The binder covers a largely hydrophobic, mostly helical patch on a DUF2262 domain-containing protein from Fusobacterium. Aromatic and aliphatic side chains make up much of this surface, alongside a short glycine loop and some aspartates.

Target sequence: MKWYRTKEKNPVKQEAIAFFMREDDYDEYENGIFTVKKVAEDYYIILHNKDENIDILNLEDEKQEINRKIELEYQNNKFIVESLIAQMGGEFFVRYGLGVKEIEMLGSFKQMGGARLKLNNNKIVRIALNYSDLYDIQFFDGEKIEREYKDVYFDEIIDILLD

Starting minibinder, 76 residues: SLKELIERAINEEDLEEFFDEIIETLERLEEEADEEDKERIKFLRDFLENAKEEYETDPDNPSPTPVLKFLKREVS

Backbone model:
Amino acid sequence: MKWYRTKEKNPVKQEAIAFFMREDDYDEYENGIFTVKKVAEDYYIILHNKDENIDILNLEDEKQEINRKIELEYQNNKFIVESLIAQMGGEFFVRYGLGVKEIEMLGSFKQMGGARLKLNNNKIVRIALNYSDLYDIQFFDGEKIEREYKDVYFDEIIDILLD
Amino acid sequence: SLKELIERAINEEDLEEFFDEIIETLERLEEEADEEDKERIKFLRDFLENAKEEYETDPDNPSPTPVLKFLKREVS
């Protein structure tokens, strides 16, 4: 995961973690200074090329930490979209009053939470929380932005959508 | 008028009292309308009744103001 930062302090282990967390099909990594070899699920031995030192690397804790962070990010983004839909009048009104057939949660990054709305006419409206805790609203026609509003207060979103 | 009633509901934010009055007004307009308008007015009344129920029961506390603003535009 590109956004994951390990708590591991050992530089050799940091390099091995970065490789095996990114490349899950490999059993071995080497760089002329050390060799890392998979010996079991989530367990690796680090062999230092210049001496007989052997280190053990366990990725189980790292994988569990990534999964926890992914889940935390999901729950945070879920809370944001649920709050947004409530501020817009509730899911029933959004679907049947505003003509929205699909509501997709935004959440690639923590500060880009919100909703992507697919209208009954297949046009897209994106409502995203910005760094100022206000909303940016984009109306798409295909891949092009037809209209755009920045820094919208939560209670002004509906005025824009009804316009 | 219905538009004036909706505008007072939006501005005063004392919505429970106004929901019932607006619903009752829509019922009267439904009875007086021709067949095409009758169906549209019935849709708006049913819609407002659902919005009132969501306002009163949904633990996410949805705002009733968007529904009222929608009705204002529909009756304009």
């Amino acid at each position: 995961m590109k956004w994951y930062r390990t708590k591991e302090k050992n530089p050799v282990k940091q390099e091995a973690i970065a490789f095996f967390m990114r490349e899950d099909d490999y059993d071995e990594y080497e760089n002329g200074i050390f060799t890392v070899k998979k010996v079991a699920e989530d367990y690796y031995i680090i062999l230092h090329n210049k001496d007989e030192n052997i280190d053990i690397l366990n990725l189980e804790d790292e994988k569990q930490e990534i999964n926890r962070k992914i889940e935390l990010e999901y729950q945070n983004n879920k809370f944001i979209v649920e709050s947004l839909i409530a501020q817009m009048g509730g899911e029933f009104f959004v679907r049947y009053g505003l003509g929205v057939k699909e509501i997709e949660m935004l959440g690639s990054f923590k500060q880009m939470g919100g909703a992507r709305l697919k209208l009954n006419n297949n046009k897209i409206v994106r409502i995203a929380l910005n760094y100022s805790d206000l909303y940016d609203i984009q109306f798409f026609d295909g891949e092009k932005i037809e209209r755009e509003y920045k820094d919208v207060y939560f209670d002004e979103i509906i005025d824009i959508l009804l316009d | 008028s219905l538009k004036e009633l909706i505008e007072r509901a939006i501005n005063e934010e004392d919505l429970e009292e106004f929901f019932d009055e607006i619903i009752e007004t829509l019922e009267r307009l439904e009875e007086e309308a021709d067949e095409e308008d009758k169906e549209r007015i019935k849709f708006l009344r049913d819609f407002l009744e659902n919005a009132k129920e969501e306002y009163e029961t949904d633990p996410d506390n949805p705002s009733p103001t968007p529904v009222l603003k929608f009705l204002k535009r529909e009756v304009s």

All structures and binding effects here are evaluated by computation, not measured. Edits always refer to the binder, and each mutant is built from, and compared with, the best design so far.

## Mutant 1: P66E, F70M, R73Y

In binder helix 4, Pro66 rests against target Met88, Gly89, Phe93 and Ile158, and Phe70 against target Phe93 and Leu162. Binder Arg73 touches that leucine and hydrogen-bonds to its backbone. Would P66E, F70M and R73Y hurt the binder's grip?

Prediction: Yes, they would weaken binding. No reliable pose emerges. Placing a charge among hydrophobic residues may be costly, but any of these edits could contribute.

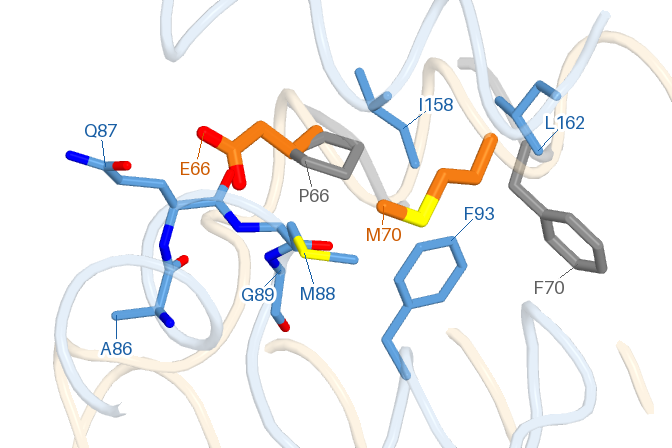
P66E and F70M laid onto the earlier pose, with old side chains gray, new ones orange and target residues, including Met88, Phe93 and Leu162, blue. Dashes in these pictures mark polar contacts in a single prediction; some don't hold up in repeat predictions, and the text doesn't count them.

## Mutant 2: E13D

Binder Glu13 lies in a loop without lasting target contact. Might E13D be expected to bind more poorly?

Prediction: No; binding should be similar. Aspartate keeps the charge and likewise stays off the target. The starting design is retained.

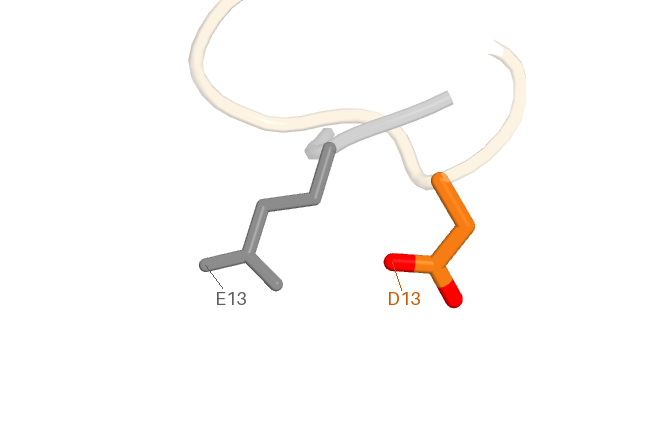
E13D, with no target residue close enough to draw.

## Mutant 3: N50M, P66Q, V67H

Asn50, in binder helix 3, leans on target Phe92, while binder Pro66 and Val67 both meet target Phe93. Imagine a version carrying N50M, P66Q and V67H. How would its affinity compare?

Prediction: Lower affinity. Its placement on the target is uncertain. Glutamine and histidine may be too polar for the surface around Phe93, though neither is tested alone.

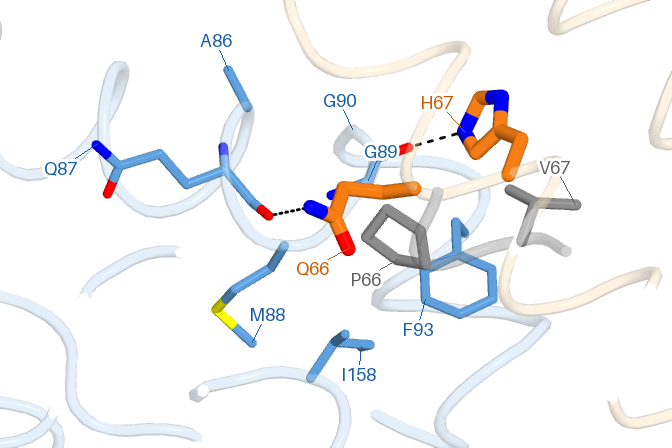
P66Q and V67H near target Met88, Phe93 and Ile158.

## Mutant 4: P62E, R73Q

Binder loop residue Pro62 touches target Ala86, and binder Arg73 lies against target Leu162. With P62E and R73Q, is affinity lost or gained?

Prediction: Neither gain nor loss. Glu62 grazes target Ala86 and Gly90, and Gln73 keeps the hydrogen bond to Leu162 without the packing. Binder Ser63 loses its backbone hydrogen bond to Ala86, and binder Pro66 its contact with target Phe93. These losses appear tolerable, but the edits are not kept.

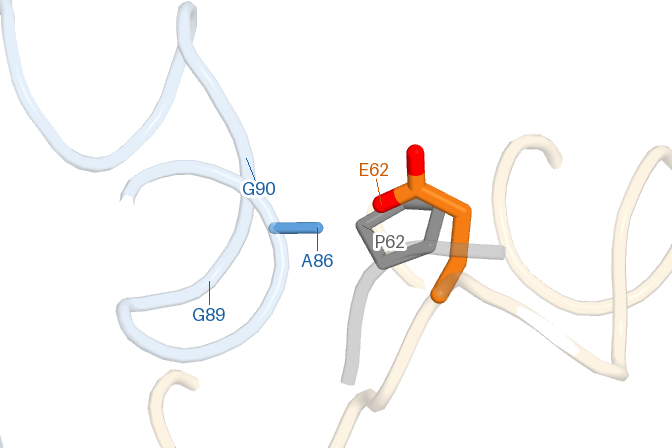
P62E beside target Ala86, Gly89 and Gly90.

## Mutant 5: T25S, D60G

Thr25, in binder helix 2, has no stable target contact, and binder loop residue Asp60 only brushes target Ala86. What happens to binding with T25S and D60G?

Prediction: Binding probably improves greatly, making this the best design so far. Neither new residue engages the target, so contacts do not explain the gain. Glycine might let the loop settle more comfortably, but the credit belongs to the pair.

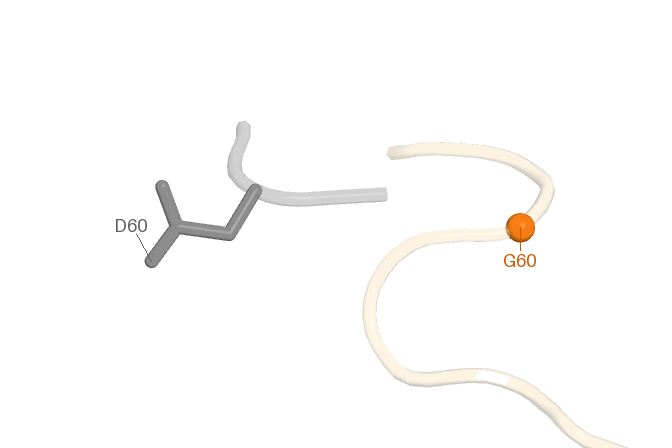
D60G, with the old binder laid onto the new pose and no target residue near enough to draw.

## Mutant 6: F43L, P66T

Phe43, in binder helix 3, skims target Tyr96, and binder Pro66 nestles among target Met88, Phe93 and Ile158. Would F43L with P66T loosen the grip?

Prediction: Yes, it would weaken binding severely. The mutant has no dependable pose. Threonine may fit the proline's site poorly, although its effect is not isolated.

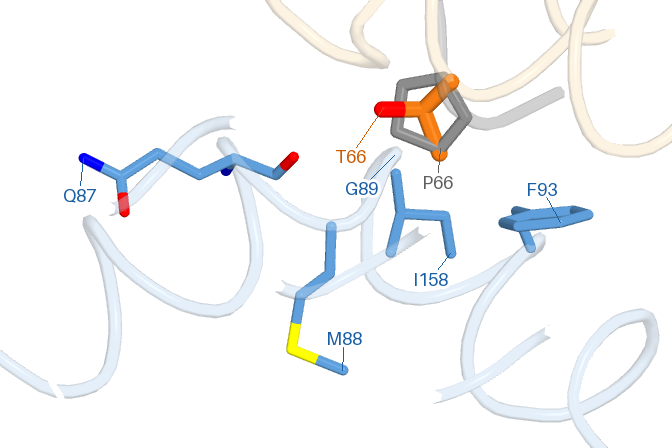
P66T laid onto the earlier pose, near target Met88, Phe93 and Ile158.

## Mutant 7: N50H, E54R, F70H

In binder helix 3, Asn50 meets target Phe92 and Glu54 grazes target Gly89. Binder Phe70 covers target Phe93 and Leu162. Might N50H, E54R and F70H give poorer binding?

Prediction: Yes, far poorer binding is expected. The new contacts cannot be assigned with confidence. One possible cause is that histidine, though aromatic, is too polar to replace phenylalanine here.

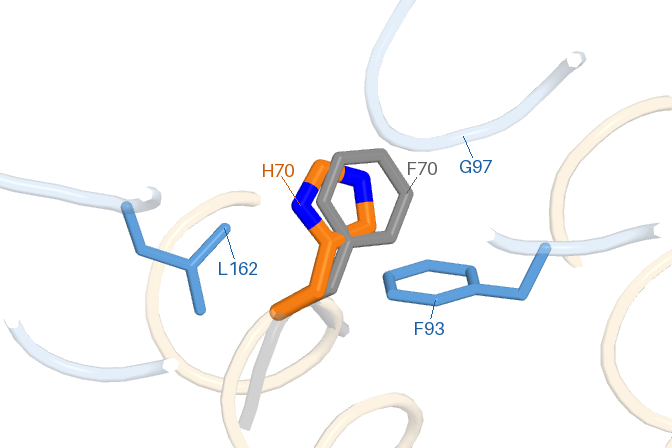
F70H laid onto the earlier pose, near target Phe93, Gly97 and Leu162.

## Mutant 8: P66G

The ring of binder Pro66 sits against target Met88, Gly89, Phe93 and Ile158. Imagine a binder that differs only by P66G. How would its affinity compare?

Prediction: Much lower affinity. No convincing pose is found, and this time a single edit is responsible. Glycine removes the ring's hydrophobic surface and frees a backbone that proline holds rigid, and both effects plausibly matter.

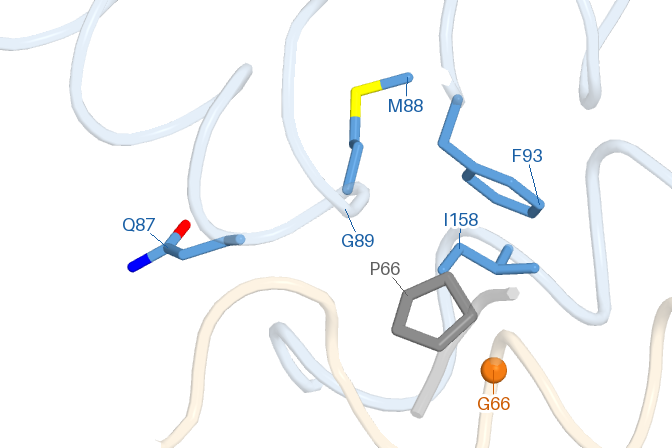
P66G beside target Met88, Gly89, Phe93 and Ile158.

## Mutant 9: S25E, T65V

Neither Ser25 in binder helix 2 nor Thr65 in helix 4 consistently touches the target. Can you tell whether S25E with T65V loses or gains affinity?

Prediction: It loses affinity. Both new residues stay off the target, while binder Tyr55 gains packing and a hydrogen bond to the backbone of target Gly89. The contacts leave the loss unexplained.

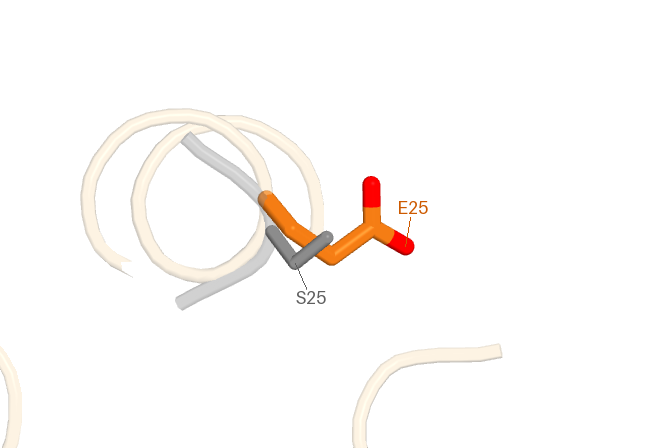
S25E, with no target residue within drawing range.

## Mutant 10: F43Q, P66A, V67I

Binder Phe43 lightly touches target Tyr96, while binder Pro66 and Val67 press on the patch around target Phe93. What happens when the binder carries F43Q, P66A and V67I?

Prediction: Binding probably deteriorates sharply. Gln43 makes no lasting contact, Ala66 reaches only Phe93, and Ile67 scarcely meets it. Binder Pro62 leaves target Ala86, Gly89 and Gly90. Meanwhile, binder Ala51 and Glu54 find target Phe92, and binder Asn61 finds Gly90. The interface seems to shift into a poorer fit.

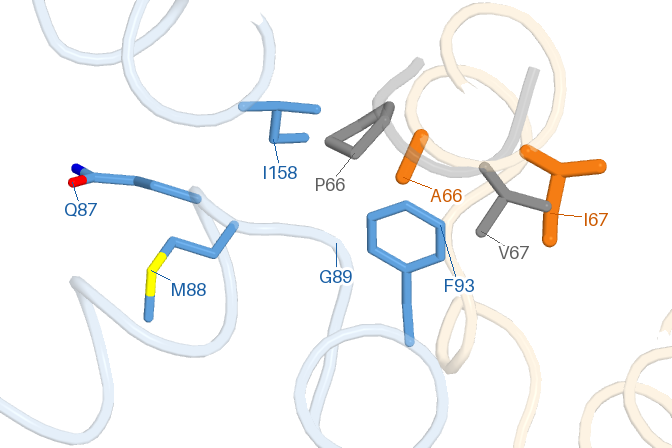
P66A and V67I near target Met88, Phe93 and Ile158.

## Mutant 11: F47Y, F70L

Phe47, in binder helix 3, lies against target Phe92, Phe93, Tyr96 and Gly97, and binder Phe70 against target Phe93 and Leu162. Would F47Y with F70L hurt binding?

Prediction: Yes, it would weaken it greatly. The bound arrangement is unclear. Tyrosine may bury a hydroxyl without a partner, or leucine may fail to fill the space at position 70.

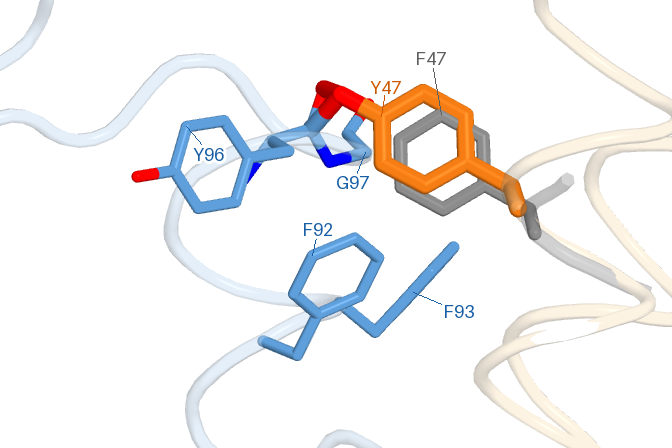
F47Y among target Phe92, Phe93, Tyr96 and Gly97.

## Mutant 12: E21Q, F43L, T57A

Binder Glu21 (helix 2) and Thr57 (helix 3) have no persistent target contact, and binder Phe43 just reaches target Tyr96. Might E21Q, F43L and T57A bind more poorly?

Prediction: No; this mutant should bind better, and it becomes the best design so far. None of the new residues holds a target contact, so the cause is unclear. Since F43L is acceptable here, P66T looks the likelier problem in mutant 6.

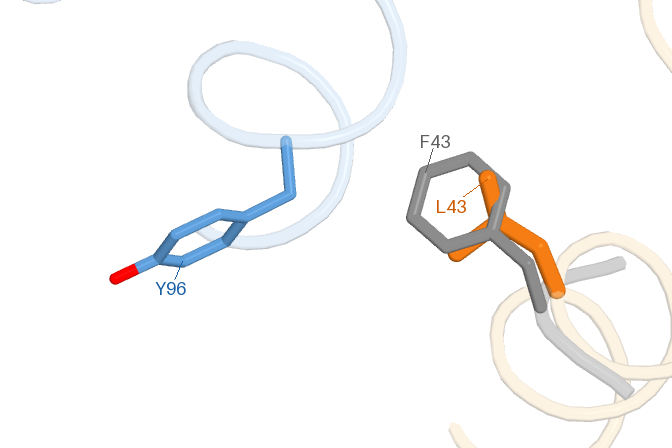
F43L near target Tyr96.

## Mutant 13: F47Y, N61Y, P66K

Binder Phe47 and Pro66 both sit against target Phe93 and its neighbours, and binder loop residue Asn61 brushes target Ala86. Imagine adding F47Y, N61Y and P66K. How would affinity compare?

Prediction: Far lower affinity. There is no trustworthy pose to inspect. A hydroxyl and a positive charge could both be costly on this nonpolar surface, and N61Y may also contribute.

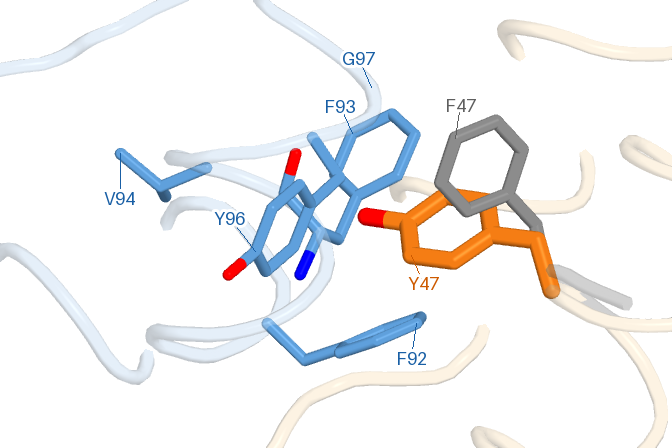
F47Y laid onto the earlier pose, near target Phe92, Phe93 and Tyr96.

## Mutant 14: K69R

Lys69, in binder helix 4, rests on target Asp159, forms a salt bridge with it, and hydrogen-bonds to the backbone of target Asp155. Does K69R lose or gain affinity?

Prediction: It loses affinity. Arginine keeps the salt bridge and hydrogen bond but gives up the packing on Asp159. The charge is the same, so its broad, flat tip probably fits less well.

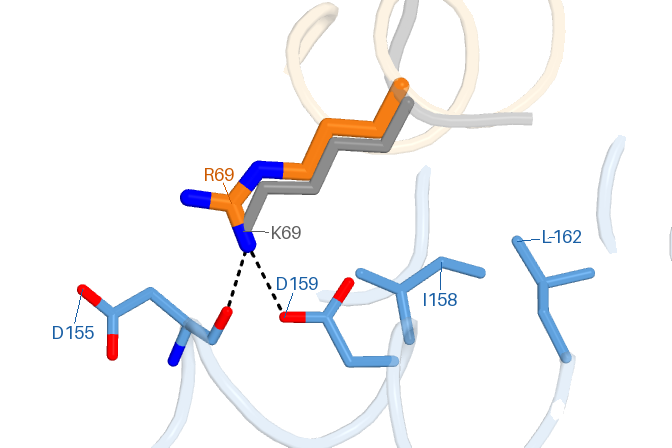
K69R beside target Asp155, Ile158, Asp159 and Leu162.

## Mutant 15: K3R

Lys3, in binder helix 1, has no regular contact with the target. What happens to binding with K3R?

Prediction: Binding probably stays level, and the edit is not kept. Arg3 also stays off the target, which likely explains why this swap matters less here than at position 69.

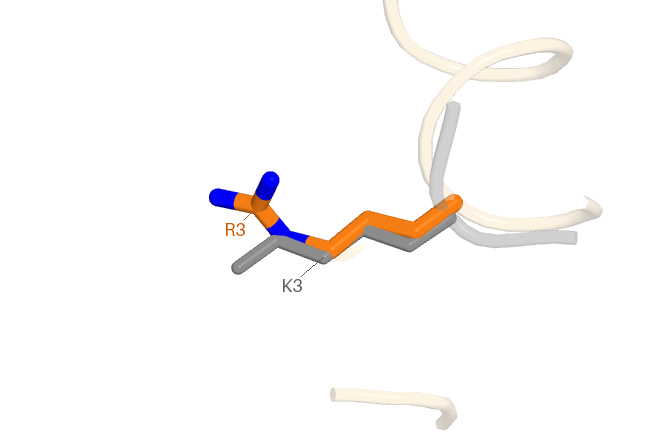
K3R, with no target residue near enough to show.

## Mutant 16: N50W, N61I, V67M

Binder Asn50 and Val67 touch target Phe92 and Phe93 respectively, and binder Asn61 skims target Ala86. Would N50W, N61I and V67M hurt the grip?

Prediction: Yes, they would weaken binding a great deal. The binder cannot be placed reliably. Larger side chains may crowd the interface despite being hydrophobic, though no single edit can be blamed.

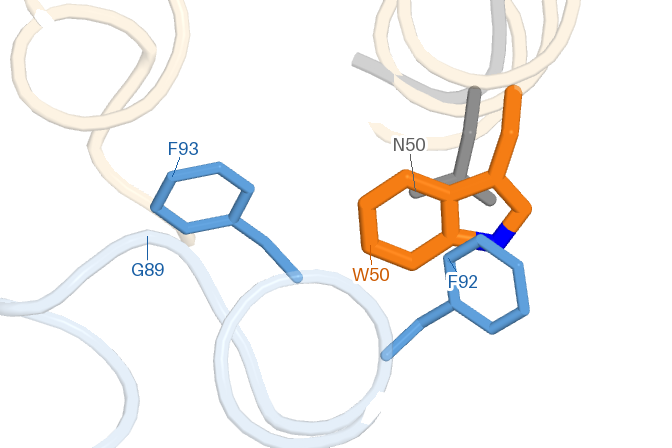
N50W near target Gly89, Phe92 and Phe93.

## Mutant 17: F47L

Binder Phe47 contacts target Phe92, Phe93, Tyr96 and Gly97. Might F47L be expected to bind more poorly?

Prediction: No; it should bind better, and it becomes the best design so far. Leucine keeps the same partners, and binder Ser63 now rests on target Gln87. The site apparently needs no aromatic ring, and a smaller hydrophobic side chain may let the binder settle more snugly.

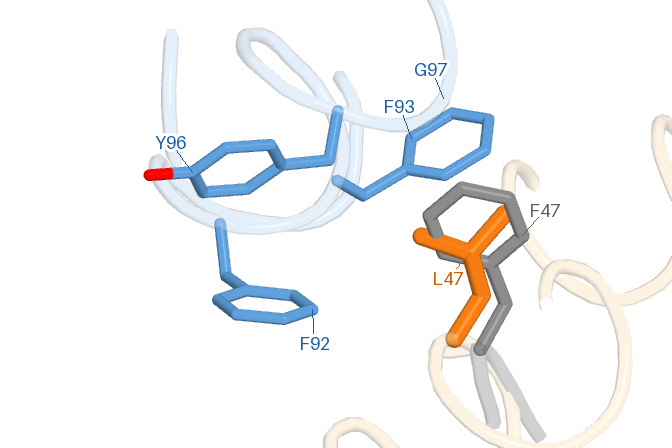
F47L among target Phe92, Phe93, Tyr96 and Gly97.

## Mutant 18: D46E

Asp46, in binder helix 3, grazes target Phe92. Imagine a version differing only by D46E. How would its affinity compare?

Prediction: Comparable affinity, so the edit is not kept. Glutamate has the same charge and makes the same glancing contact, suggesting that extra length offers little here.

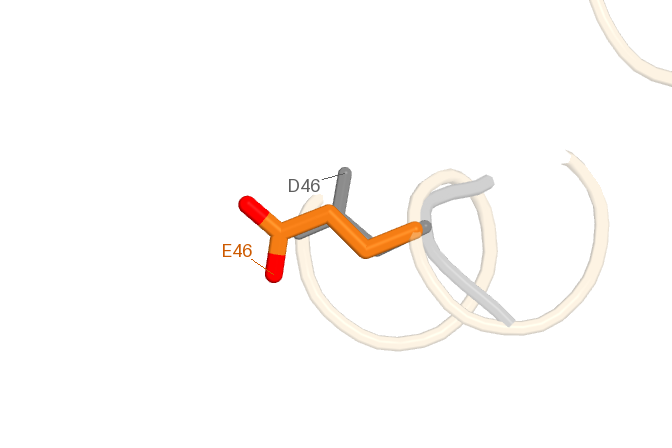
D46E, with no target residue close enough to draw.

## What this target wants

The best design overall is mutant 17, which carries E21Q, T25S, F43L, F47L, T57A and D60G. It is predicted to bind far better than the start, with a confidently modelled interface.

Final sequence: SLKELIERAINEEDLEEFFDQIIESLERLEEEADEEDKERIKLLRDLLENAKEEYEADPGNPSPTPVLKFLKREVS

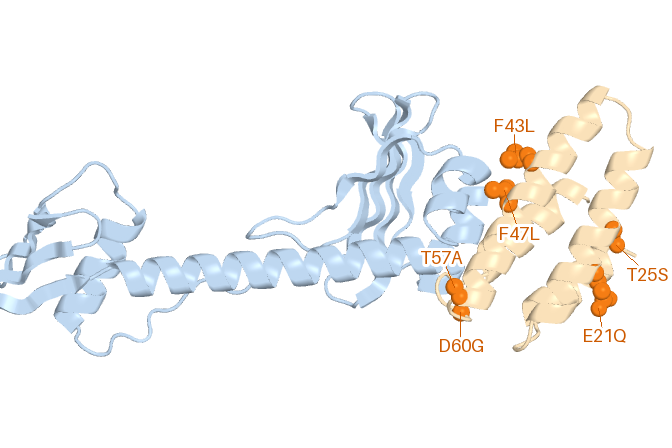
The final complex, with the target pale blue, the binder pale orange and side chains that differ from the start as orange spheres.

The predictions favor a close-fitting hydrophobic core around target Phe93, supplied by binder Leu47, Pro66, Val67 and Phe70. Leucine is preferred to phenylalanine at 47. Proline is favored at 66, where every mutant replacing it fares worse, though only glycine is tested alone. Support for Val67 and Phe70, and for binder Asn50 against target Phe92, comes from combined edits.

Around that core, the predictions favor lysine over arginine at 69, paired with target Asp159. Binder Pro62 and Ser63 lie along the target from Ala86 to Gly90, and binder Arg73 holds the backbone of target Leu162, although positions 62 and 73 tolerate a joint change to polar residues.

The predictions argue against polar or charged groups in the core, added bulk beside it, and loss of the proline ring. They also favor keeping two sets of edits with no steady hold on the target, T25S with D60G and E21Q with F43L and T57A, so positions outside the contact surface deserve attention too.